Mutating an antibody Fv against an acyl carrier protein

The target is the acyl carrier protein of Coprothermobacter proteolyticus.

Target sequence: MEREKIFQELKNILKDTVTVEEEEITMESDLVNDLNLDSLDLVDLALSVEQVFGFEFSDEQLQQIKTVKDVVDIIESNLYTK

Starting Fv, numbered sequentially along each chain: VH: QVQLVQSGAEVKKPGSSVKVSCKASGGTFSNDRISWVRQAPGQGLEWMGWIRPTRGTTNYAQKFQGRVIITADESSNTAYMELNSLKSEDTAVYYCAKIPEEYYGFTIIDNPGYFDIWGQGTMVTVSS VL: DIVLTQTPLSLPVSLGDQASISCRSSQSPLSSLASLLLHWYLQKPGQSPKLLIYKVSNRDSGVPDRFSGSGSGTDFTLKISRVEAEDLGVYFCSQYLSRSQTTFGAGTKLELK

Predicted complex (target, then binder):
């Protein structure tokens, strides 16, 4: 799955899960500071990503996520190393 | 310590509406979410929905979609739950409960969606 | 929809007994993160529910160590090592769901024989 397709699927998850407008979502967007997600929004995001892309985040990965790009990078790494 | 104080008991007729209030006392809602949970006499707990007051965003249980409206007024530290088209099956104690925002930085496993503080409950009786 | 099945619904005990309450989810969690979203509440007679255990096994502040939670897969257990009078009431499990909803078990009433 190409990075651009991963990004588009992640945008869909963000719009559906946490009521963020598409124009706000860029690869550089900070999930908390730019997209205004609270900690429960982050839980919902993580669960949806795991379900849609079929993998589990590690505790270390969850602690490292700050931006949309961080999530895309983790998804990409799990799709190609499985 | 924050307490959640709810409005008093109400008696309603079928087909009418009820609006229950939930006020934060001894503090503010901050970034916490406010949830509504009901308990019919002799029954268990049933989640209705929640609001994030700072954003005004809501999420409702499918069972109540179209009948429930949850709102909040940050300036008064008060959340509201309105239930429309009341039926006798809606007779219950209605609780507000707080989902804490324990850490607004990024650590996903820190907020598991539990209710840490509950209001005292509001009895709503729906009878002809 | 996910259903939480609690057993037993009524648990008569004597003070000092060990008690065990089960909560079973109708749907296997998709990940270990989802399994962490299970919590326990105690509702004493005439009171609002209060948080007891969060994230399967973590006691809330002020909860005595005679309470313990555990679980794997779809099966979760709350244990009380020595029941005291203040422990009587109804115990509810709850789960935060992938549909951004919370569901509760039907409750287990811990009561004196």
């Amino acid at each position: 799955m190409e990075r651009e397709k991963i990004f588009q699927e992640l945008k869909n998850i963000l719009k559906d899960t946490v009521t963020v407008e598409e124009e706000e979502i860029t690869m550089e967007s900070d999930l908390v500071n730019d997209l205004n997600l609270d900690s429960l929004d982050l839980v919902d995001l993580a669960l949806s990503v795991e379900q849609v892309f079929g993998f589990e985040f590690s505790d270390e990965q969850l602690q490292q996520i700050k931006t949309v790009k961080d999530v895309v990078d983790i998804i990409e790494s799990n799709l190609y190393t499985k | 310590q924050v307490q959640l104080v709810q409005s008093g008991a109400e008696v309603k007729k079928p087909g009418s509406s009820v609006k229950v209030s939930c006020k934060a006392s001894g503090g503010t809602f901050s970034n916490d979410r406010i949830s509504w949970v009901r308990q019919a006499p002799g029954q268990g707990l049933e989640w209705m929905g929640w609001i994030r007051p700072t954003r005004g965003t809501t999420n409702y249980a499918q069972k109540f979609q179209g009948r429930v409206i949850i709102t909040a007024d940050e300036s008064s530290n008060t959340a509201y739950m309105e239930l429309n088209s009341l039926k006798s099956e809606d007779t219950a104690v209605y609780y507000c409960a707080k989902i804490p925002e324990e850490y607004y930085g990024f650590t996903i496993i820190d907020n598991p969606g539990y209710f840490d503080i509950w209001g005292q409950g509001t009895m709503v009786t729906v009878s002809s | 929809d996910i259903v939480l099945t609690q057993t037993p619904l009524s648990l008569p005990v004597s003070l000092g007994d060990q008690a065990s309450i089960s909560c079973r989810s109708s749907q296997s969690p998709l990940s270990s993160l989802a399994s962490l979203l299970l919590h326990w509440y105690l509702q004493k007679p005439g009171q609002s529910p209060k948080l007891l255990i969060y994230k399967v096994s973590n006691r809330d502040s002020g909860v005595p160590d005679r309470f313990s939670g555990s679980g794997s897969g779809t099966d979760f257990t709350l244990k009380i090592s020595r029941v005291e009078a203040e422990d009587l009431g109804v115990y509810f499990c709850s789960q935060y769901l992938s549909r951004s909803q919370t569901t509760f078990g039907a409750g287990t009433k811990l009561e004196l024989k």

Every structure here is modeled, and every verdict on binding is a prediction drawn from those models, not a measurement.

The first mutant combines heavy-chain I99M and Y104L with light-chain S32Y and L37F. Heavy-chain Ile99 rests on target Leu40, while Tyr104 has no steady contact. Light-chain Ser32 hydrogen-bonds to target Glu56, and light-chain Leu37 grazes target Val43 and Leu47. Predicted affinity decreases, so the starting design remains the parent sequence. The phenylalanine settles against Val43, but the methionine only brushes Leu40 and the hydrogen bond to Glu56 disappears. These losses may outweigh the gain.

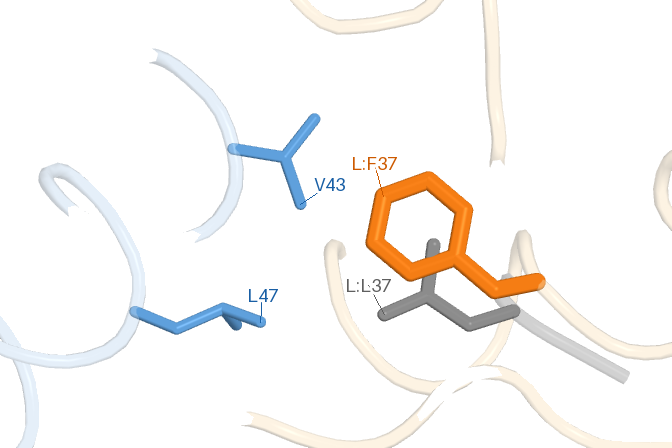
Light-chain L37F beside target Val43 and Leu47, with the old side chain gray, the new one orange and target residues blue. Here and below, any dashes link polar atoms that lie close in one sampled model; the description keeps to bonds found in a majority of the models.

Next comes light-chain A34Q, at an alanine that just reaches target Leu47. This mutant comes out ahead in the prediction and becomes the parent sequence. Glutamine packs against Leu47, and light-chain Ser32 gains a backbone hydrogen bond to target Glu56. The longer side chain probably covers hydrophobic surface that alanine leaves exposed.

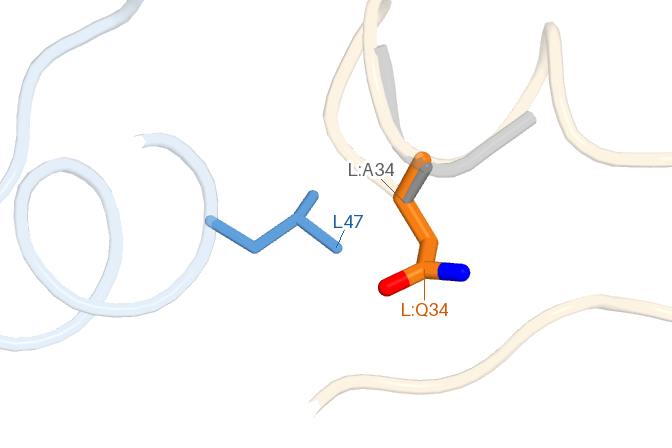
Light-chain A34Q beside target Leu47.

Light-chain R99Y replaces an arginine whose backbone hydrogen-bonds to target Asp44. Predicted affinity is about the same, and the mutation is not kept. Tyrosine preserves that bond and adds contact with target Thr17, which seems to contribute little.

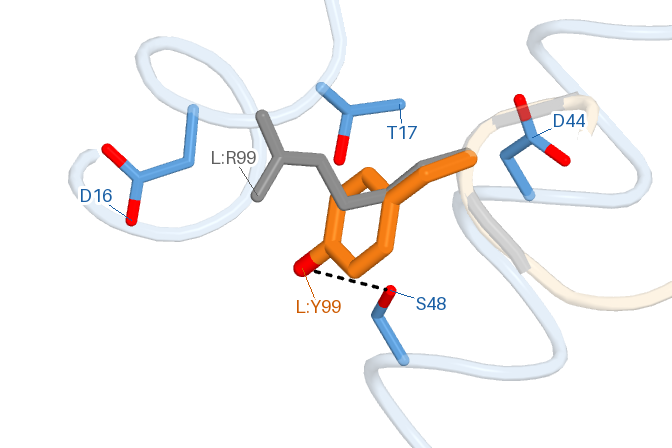
Light-chain R99Y with target Asp16, Thr17, Asp44 and Ser48.

The following mutant joins heavy-chain T107E to light-chain S31H, Q34L and R99N. Heavy-chain Thr107 skims target Leu62 and Gln63. Light-chain Ser31 contacts target Glu50 and Glu56, while light-chain Gln34 and Arg99 meet target Leu47 and Asp44, respectively. The result is expected to be a much weaker binder. The glutamate forms a salt bridge with target Lys66 and the leucine covers target Val43 and Leu47, but the pose shifts. The bond to Asp44 goes, as do the hydrogen bonds from heavy-chain Glu101 to target Ser39. The rearrangement may be the cost, though no single mutation can be blamed.

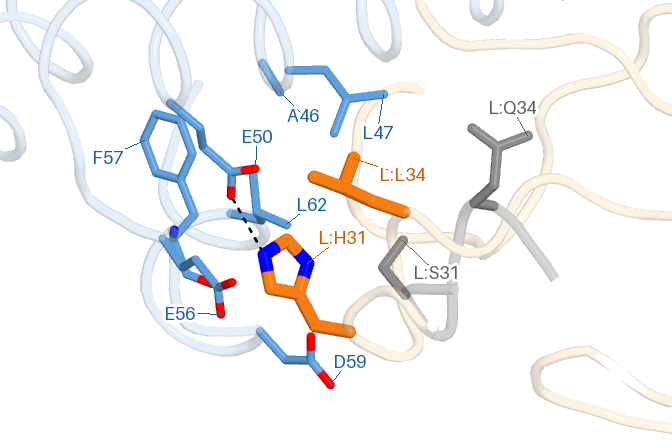
Light-chain S31H and Q34L near target Leu47, Glu50 and Glu56, with the old binder laid onto the new pose.

Light-chain S98L alters a serine lying against target Leu47. Predicted affinity hardly moves, and the parent sequence stays. Leucine touches the same residue, so its extra bulk apparently finds nothing more to grip.

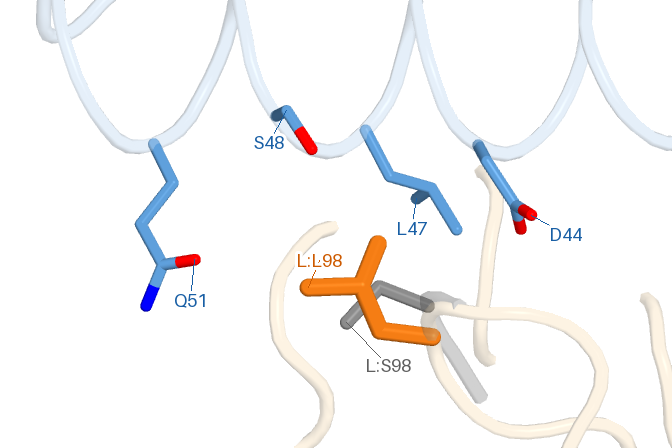
Light-chain S98L with target Asp44, Leu47, Ser48 and Gln51.

Heavy-chain T107I and N111Q are then tried with light-chain L33N and Y96E. Heavy-chain Thr107 has only glancing contacts, whereas Asn111 hydrogen-bonds to target Ser39 and touches target Leu40. Light-chain Leu33 lies across target Ala46, Leu47 and Glu50, and light-chain Tyr96 covers target Leu40 and Val43 while hydrogen-bonding to target Asp44. This mutant falls far behind in the prediction. It has no reliable modeled pose, so new contacts cannot be read. Plausibly, it suffers from losing nonpolar packing and placing a negative charge near Asp44.

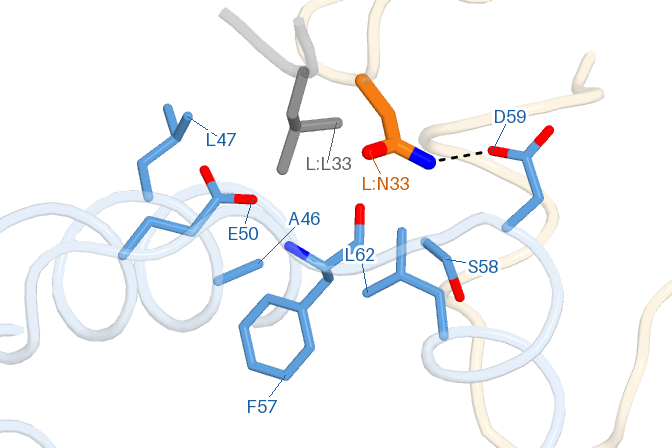
Light-chain L33N with target residues including Ala46, Leu47 and Glu50.

Light-chain L33Y changes only that leucine over target Ala46, Leu47 and Glu50. Predicted affinity is far lower, and again the binder cannot be placed with confidence. The site may need leucine's size and shape, with no room for an aromatic ring.

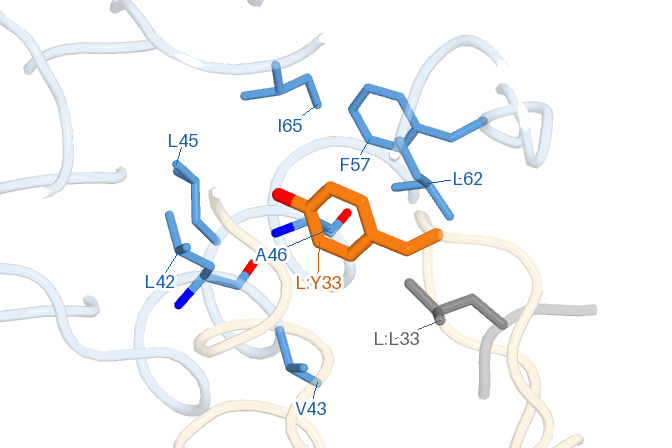
Light-chain L33Y laid onto the earlier pose, near target Leu42, Val43, Ala46 and Leu62.

The next mutant carries heavy-chain I34V, I109R, N111I and G113L. In that chain, Ile34 has no steady target contact, Ile109 grazes target Asp59, Asn111 bonds to target Ser39, and Gly113 just reaches target Leu40. Predicted affinity increases, and all four mutations enter the parent sequence. The arginine forms a salt bridge with Asp59 and leans on target Leu62. The new isoleucine packs against target Ser39 and Val43, and the leucine against target Leu40 and Val43. Charge pairing and fuller hydrophobic cover probably repay the loss of asparagine's hydrogen bond, although the credit belongs to the group.

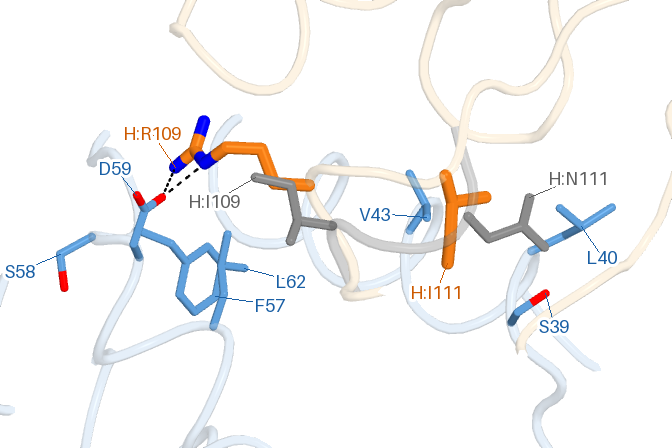
Heavy-chain I109R and N111I with target Ser39, Val43, Asp59 and Leu62.

Light-chain R99S removes an arginine that now only brushes target Asp16 and Asp44. The mutant is expected to be a weaker binder and is dropped. Serine still grazes Asp44, so the contacts explain little. Longer-range attraction to the acidic surface may matter, but tyrosine was tolerated here earlier, which argues against charge alone.

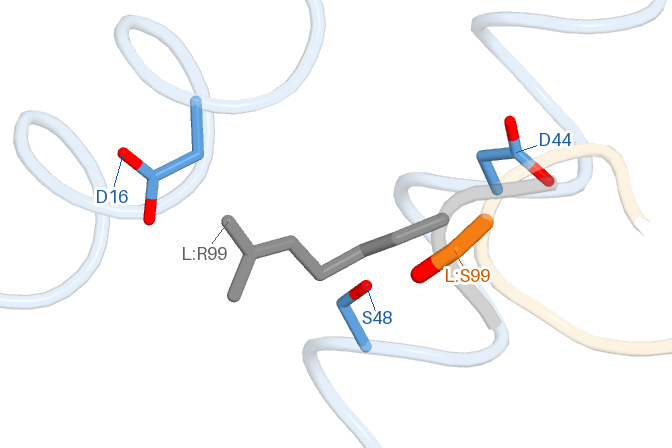
Light-chain R99S with target Asp16, Asp44 and Ser48.

Heavy-chain R33A, I99L, Y103P and R109G arrive together. Of these heavy-chain residues, Arg33 forms salt bridges with target Asp38 and Asp41, and Arg109 with target Asp59. The isoleucine skims target Leu40, and the tyrosine rests on target Ser39. Predicted affinity is lower. The leucine packs against Leu40, but those salt bridges and the tyrosine's contact vanish, and heavy-chain Glu101 loses its bond to the Ser39 backbone. Taking positive charges away from the aspartates is a likely contributor.

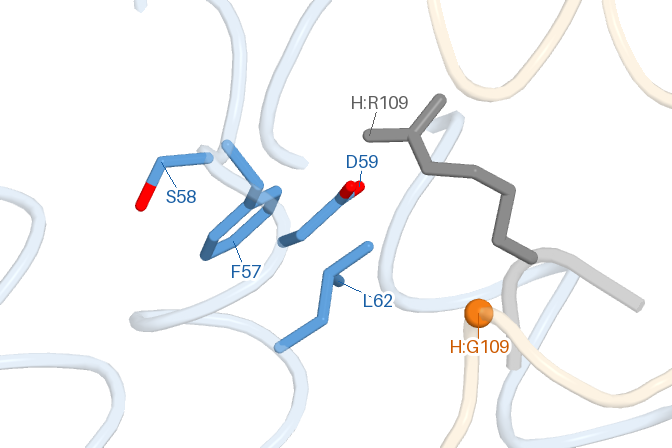
Heavy-chain R109G with target Phe57, Ser58, Asp59 and Leu62.

Another mutant combines heavy-chain T57L, I111L and L113I with light-chain S32F. Heavy-chain Ile111 and Leu113 together cover target Ser39, Leu40 and Val43, while the threonine grazes target Thr19 and the serine target Glu56. It comes out behind in the prediction. The swapped isomers still cover their patch and the phenylalanine reaches target Asp59 and Leu62, but heavy-chain Ile108 leaves target Val43 and light-chain Leu33 leaves target Glu50. The new shapes may disturb their neighbors, though the contacts give no clear cause.

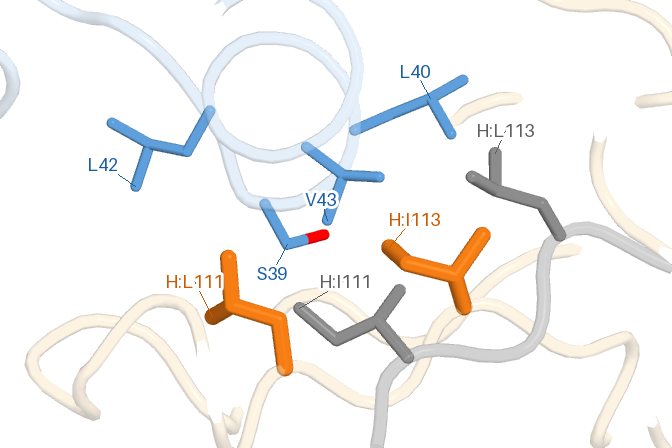
Heavy-chain I111L and L113I with target Ser39, Leu40, Leu42 and Val43.

Light-chain Q34G replaces the glutamine lying on target Leu47. Predicted affinity decreases sharply. Glycine scarcely reaches Leu47, and light-chain Leu33 loses contact with target Glu50. Taken with the earlier alanine, this suggests that the position needs a side chain long enough to cover Leu47. Glycine may also loosen the loop.

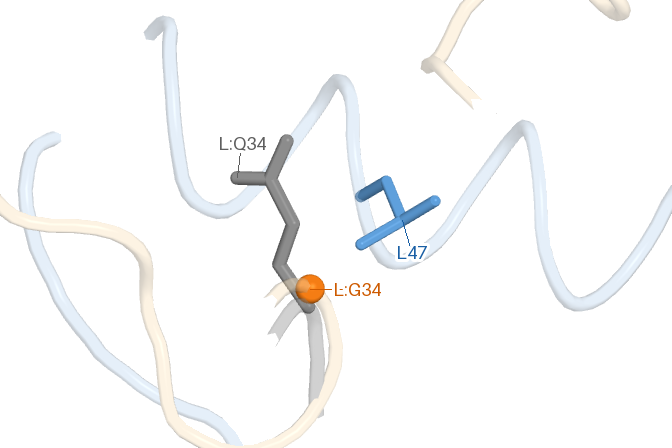
Light-chain Q34G beside target Leu47.

Heavy-chain R52H changes an arginine that forms salt bridges with target Asp38 and Asp41. The mutant comes out roughly level in the prediction, and the parent sequence is retained. Histidine only brushes Asp38, but heavy-chain Arg55 picks up a salt bridge to Asp41, which probably compensates.

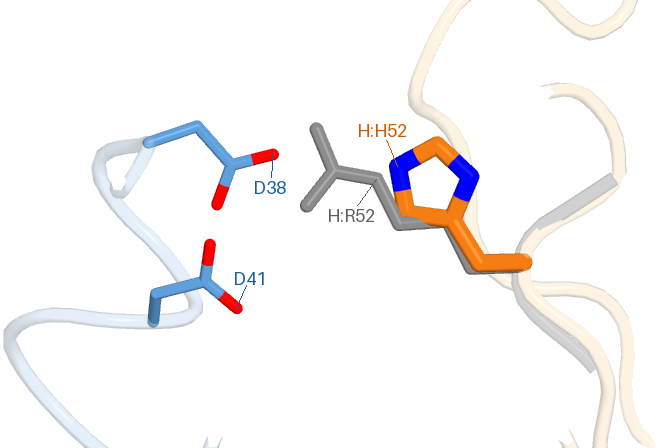
Heavy-chain R52H with target Asp38 and Asp41.

Heavy-chain T57L and I108E are paired with light-chain L37R and S98E. Heavy-chain Ile108 nestles among target Leu42, Val43 and Leu62. The others make light contact: the threonine with target Thr19, the leucine with target Val43 and Leu47, and the serine with target Asp44. Predicted affinity is much lower. The new leucine packs against Thr19 and the light-chain replacements make only glancing contacts. Heavy-chain Glu108 has no steady partner, and heavy-chain Glu101 loses its bonds to target Ser39. Offering a charge to a hydrophobic patch is a likely cause, though this mutant does not isolate it.

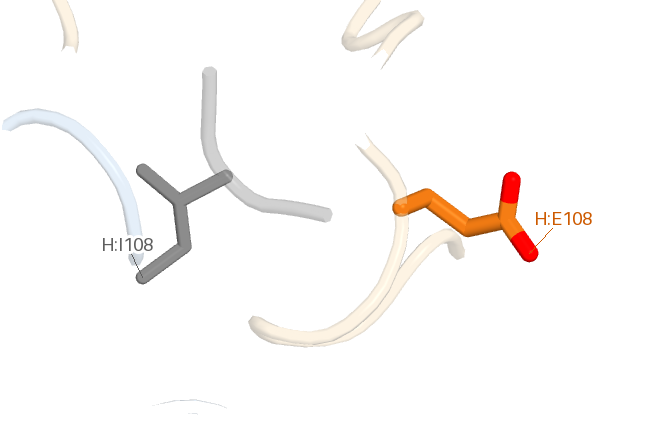
Heavy-chain I108E, with the old binder laid onto the new pose and no target residue close enough to draw.

Heavy-chain I99L, now on its own, changes an isoleucine that lightly touches target Leu40. A weaker binder is expected, and the mutation is set aside. Leucine makes no steady contact, while heavy-chain Glu101 loses its hydrogen bonds to target Ser39 and its packing on Leu40. Isoleucine may act indirectly, by holding the loop in shape.

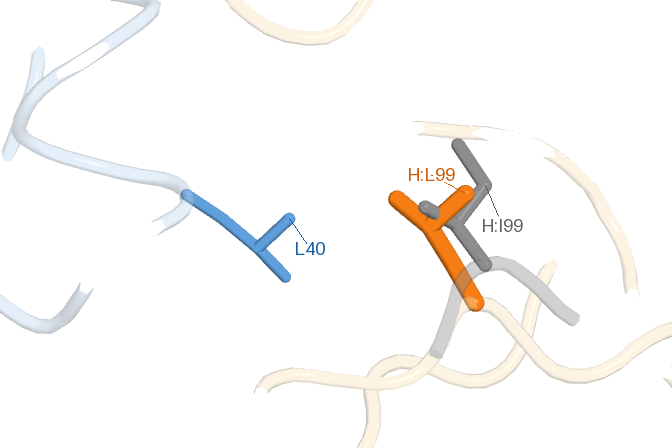
Heavy-chain I99L beside target Leu40.

The best design overall carries light-chain A34Q and heavy-chain I34V, I109R, N111I and G113L. Its predicted affinity is far higher than that of the starting design, and its interface is modeled with moderate confidence.

Final sequence: VH: QVQLVQSGAEVKKPGSSVKVSCKASGGTFSNDRVSWVRQAPGQGLEWMGWIRPTRGTTNYAQKFQGRVIITADESSNTAYMELNSLKSEDTAVYYCAKIPEEYYGFTIRDIPLYFDIWGQGTMVTVSS VL: DIVLTQTPLSLPVSLGDQASISCRSSQSPLSSLQSLLLHWYLQKPGQSPKLLIYKVSNRDSGVPDRFSGSGSGTDFTLKISRVEAEDLGVYFCSQYLSRSQTTFGAGTKLELK

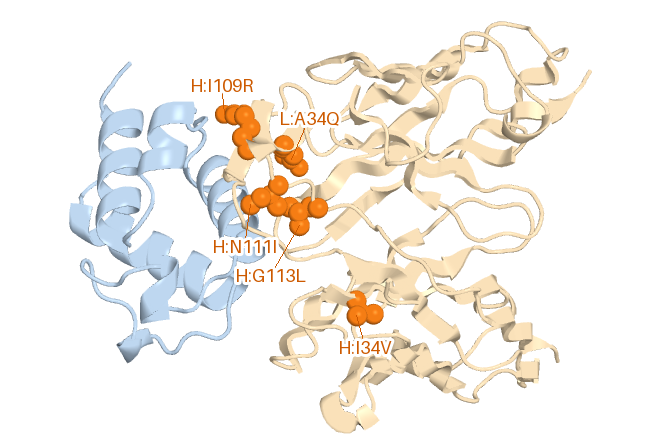
The final complex, with the target pale blue, the binder pale orange and the side chains that differ from the start as orange spheres.

The predictions favor a binder that covers the target's hydrophobic residues and meets the nearby aspartates with positive charge. Aliphatic side chains at heavy-chain Ile108, Ile111 and Leu113 cover target Leu40, Leu42, Val43 and Leu62. Heavy-chain Arg33 pairs with target Asp38 and Asp41, and heavy-chain Arg109 with target Asp59. These positions were changed only in groups, so their individual worth is inferred. Heavy-chain Arg52 can give way to histidine, apparently because another arginine steps in.

In the light chain, the predictions favor leucine at 33 and a side chain with glutamine's reach at 34, both over target Leu47. Light-chain Ser31 and Tyr96 supply hydrogen bonds to target Glu50 and Asp44. The changes to avoid are tyrosine at light-chain 33, glycine at light-chain 34, serine at light-chain 99 and leucine at heavy-chain 99, and probably acidic residues at heavy-chain 108 or light-chain 96. The predictions also favor keeping heavy-chain Glu101 bonded to target Ser39, a link lost in several mutants that come out behind despite gaining contacts elsewhere.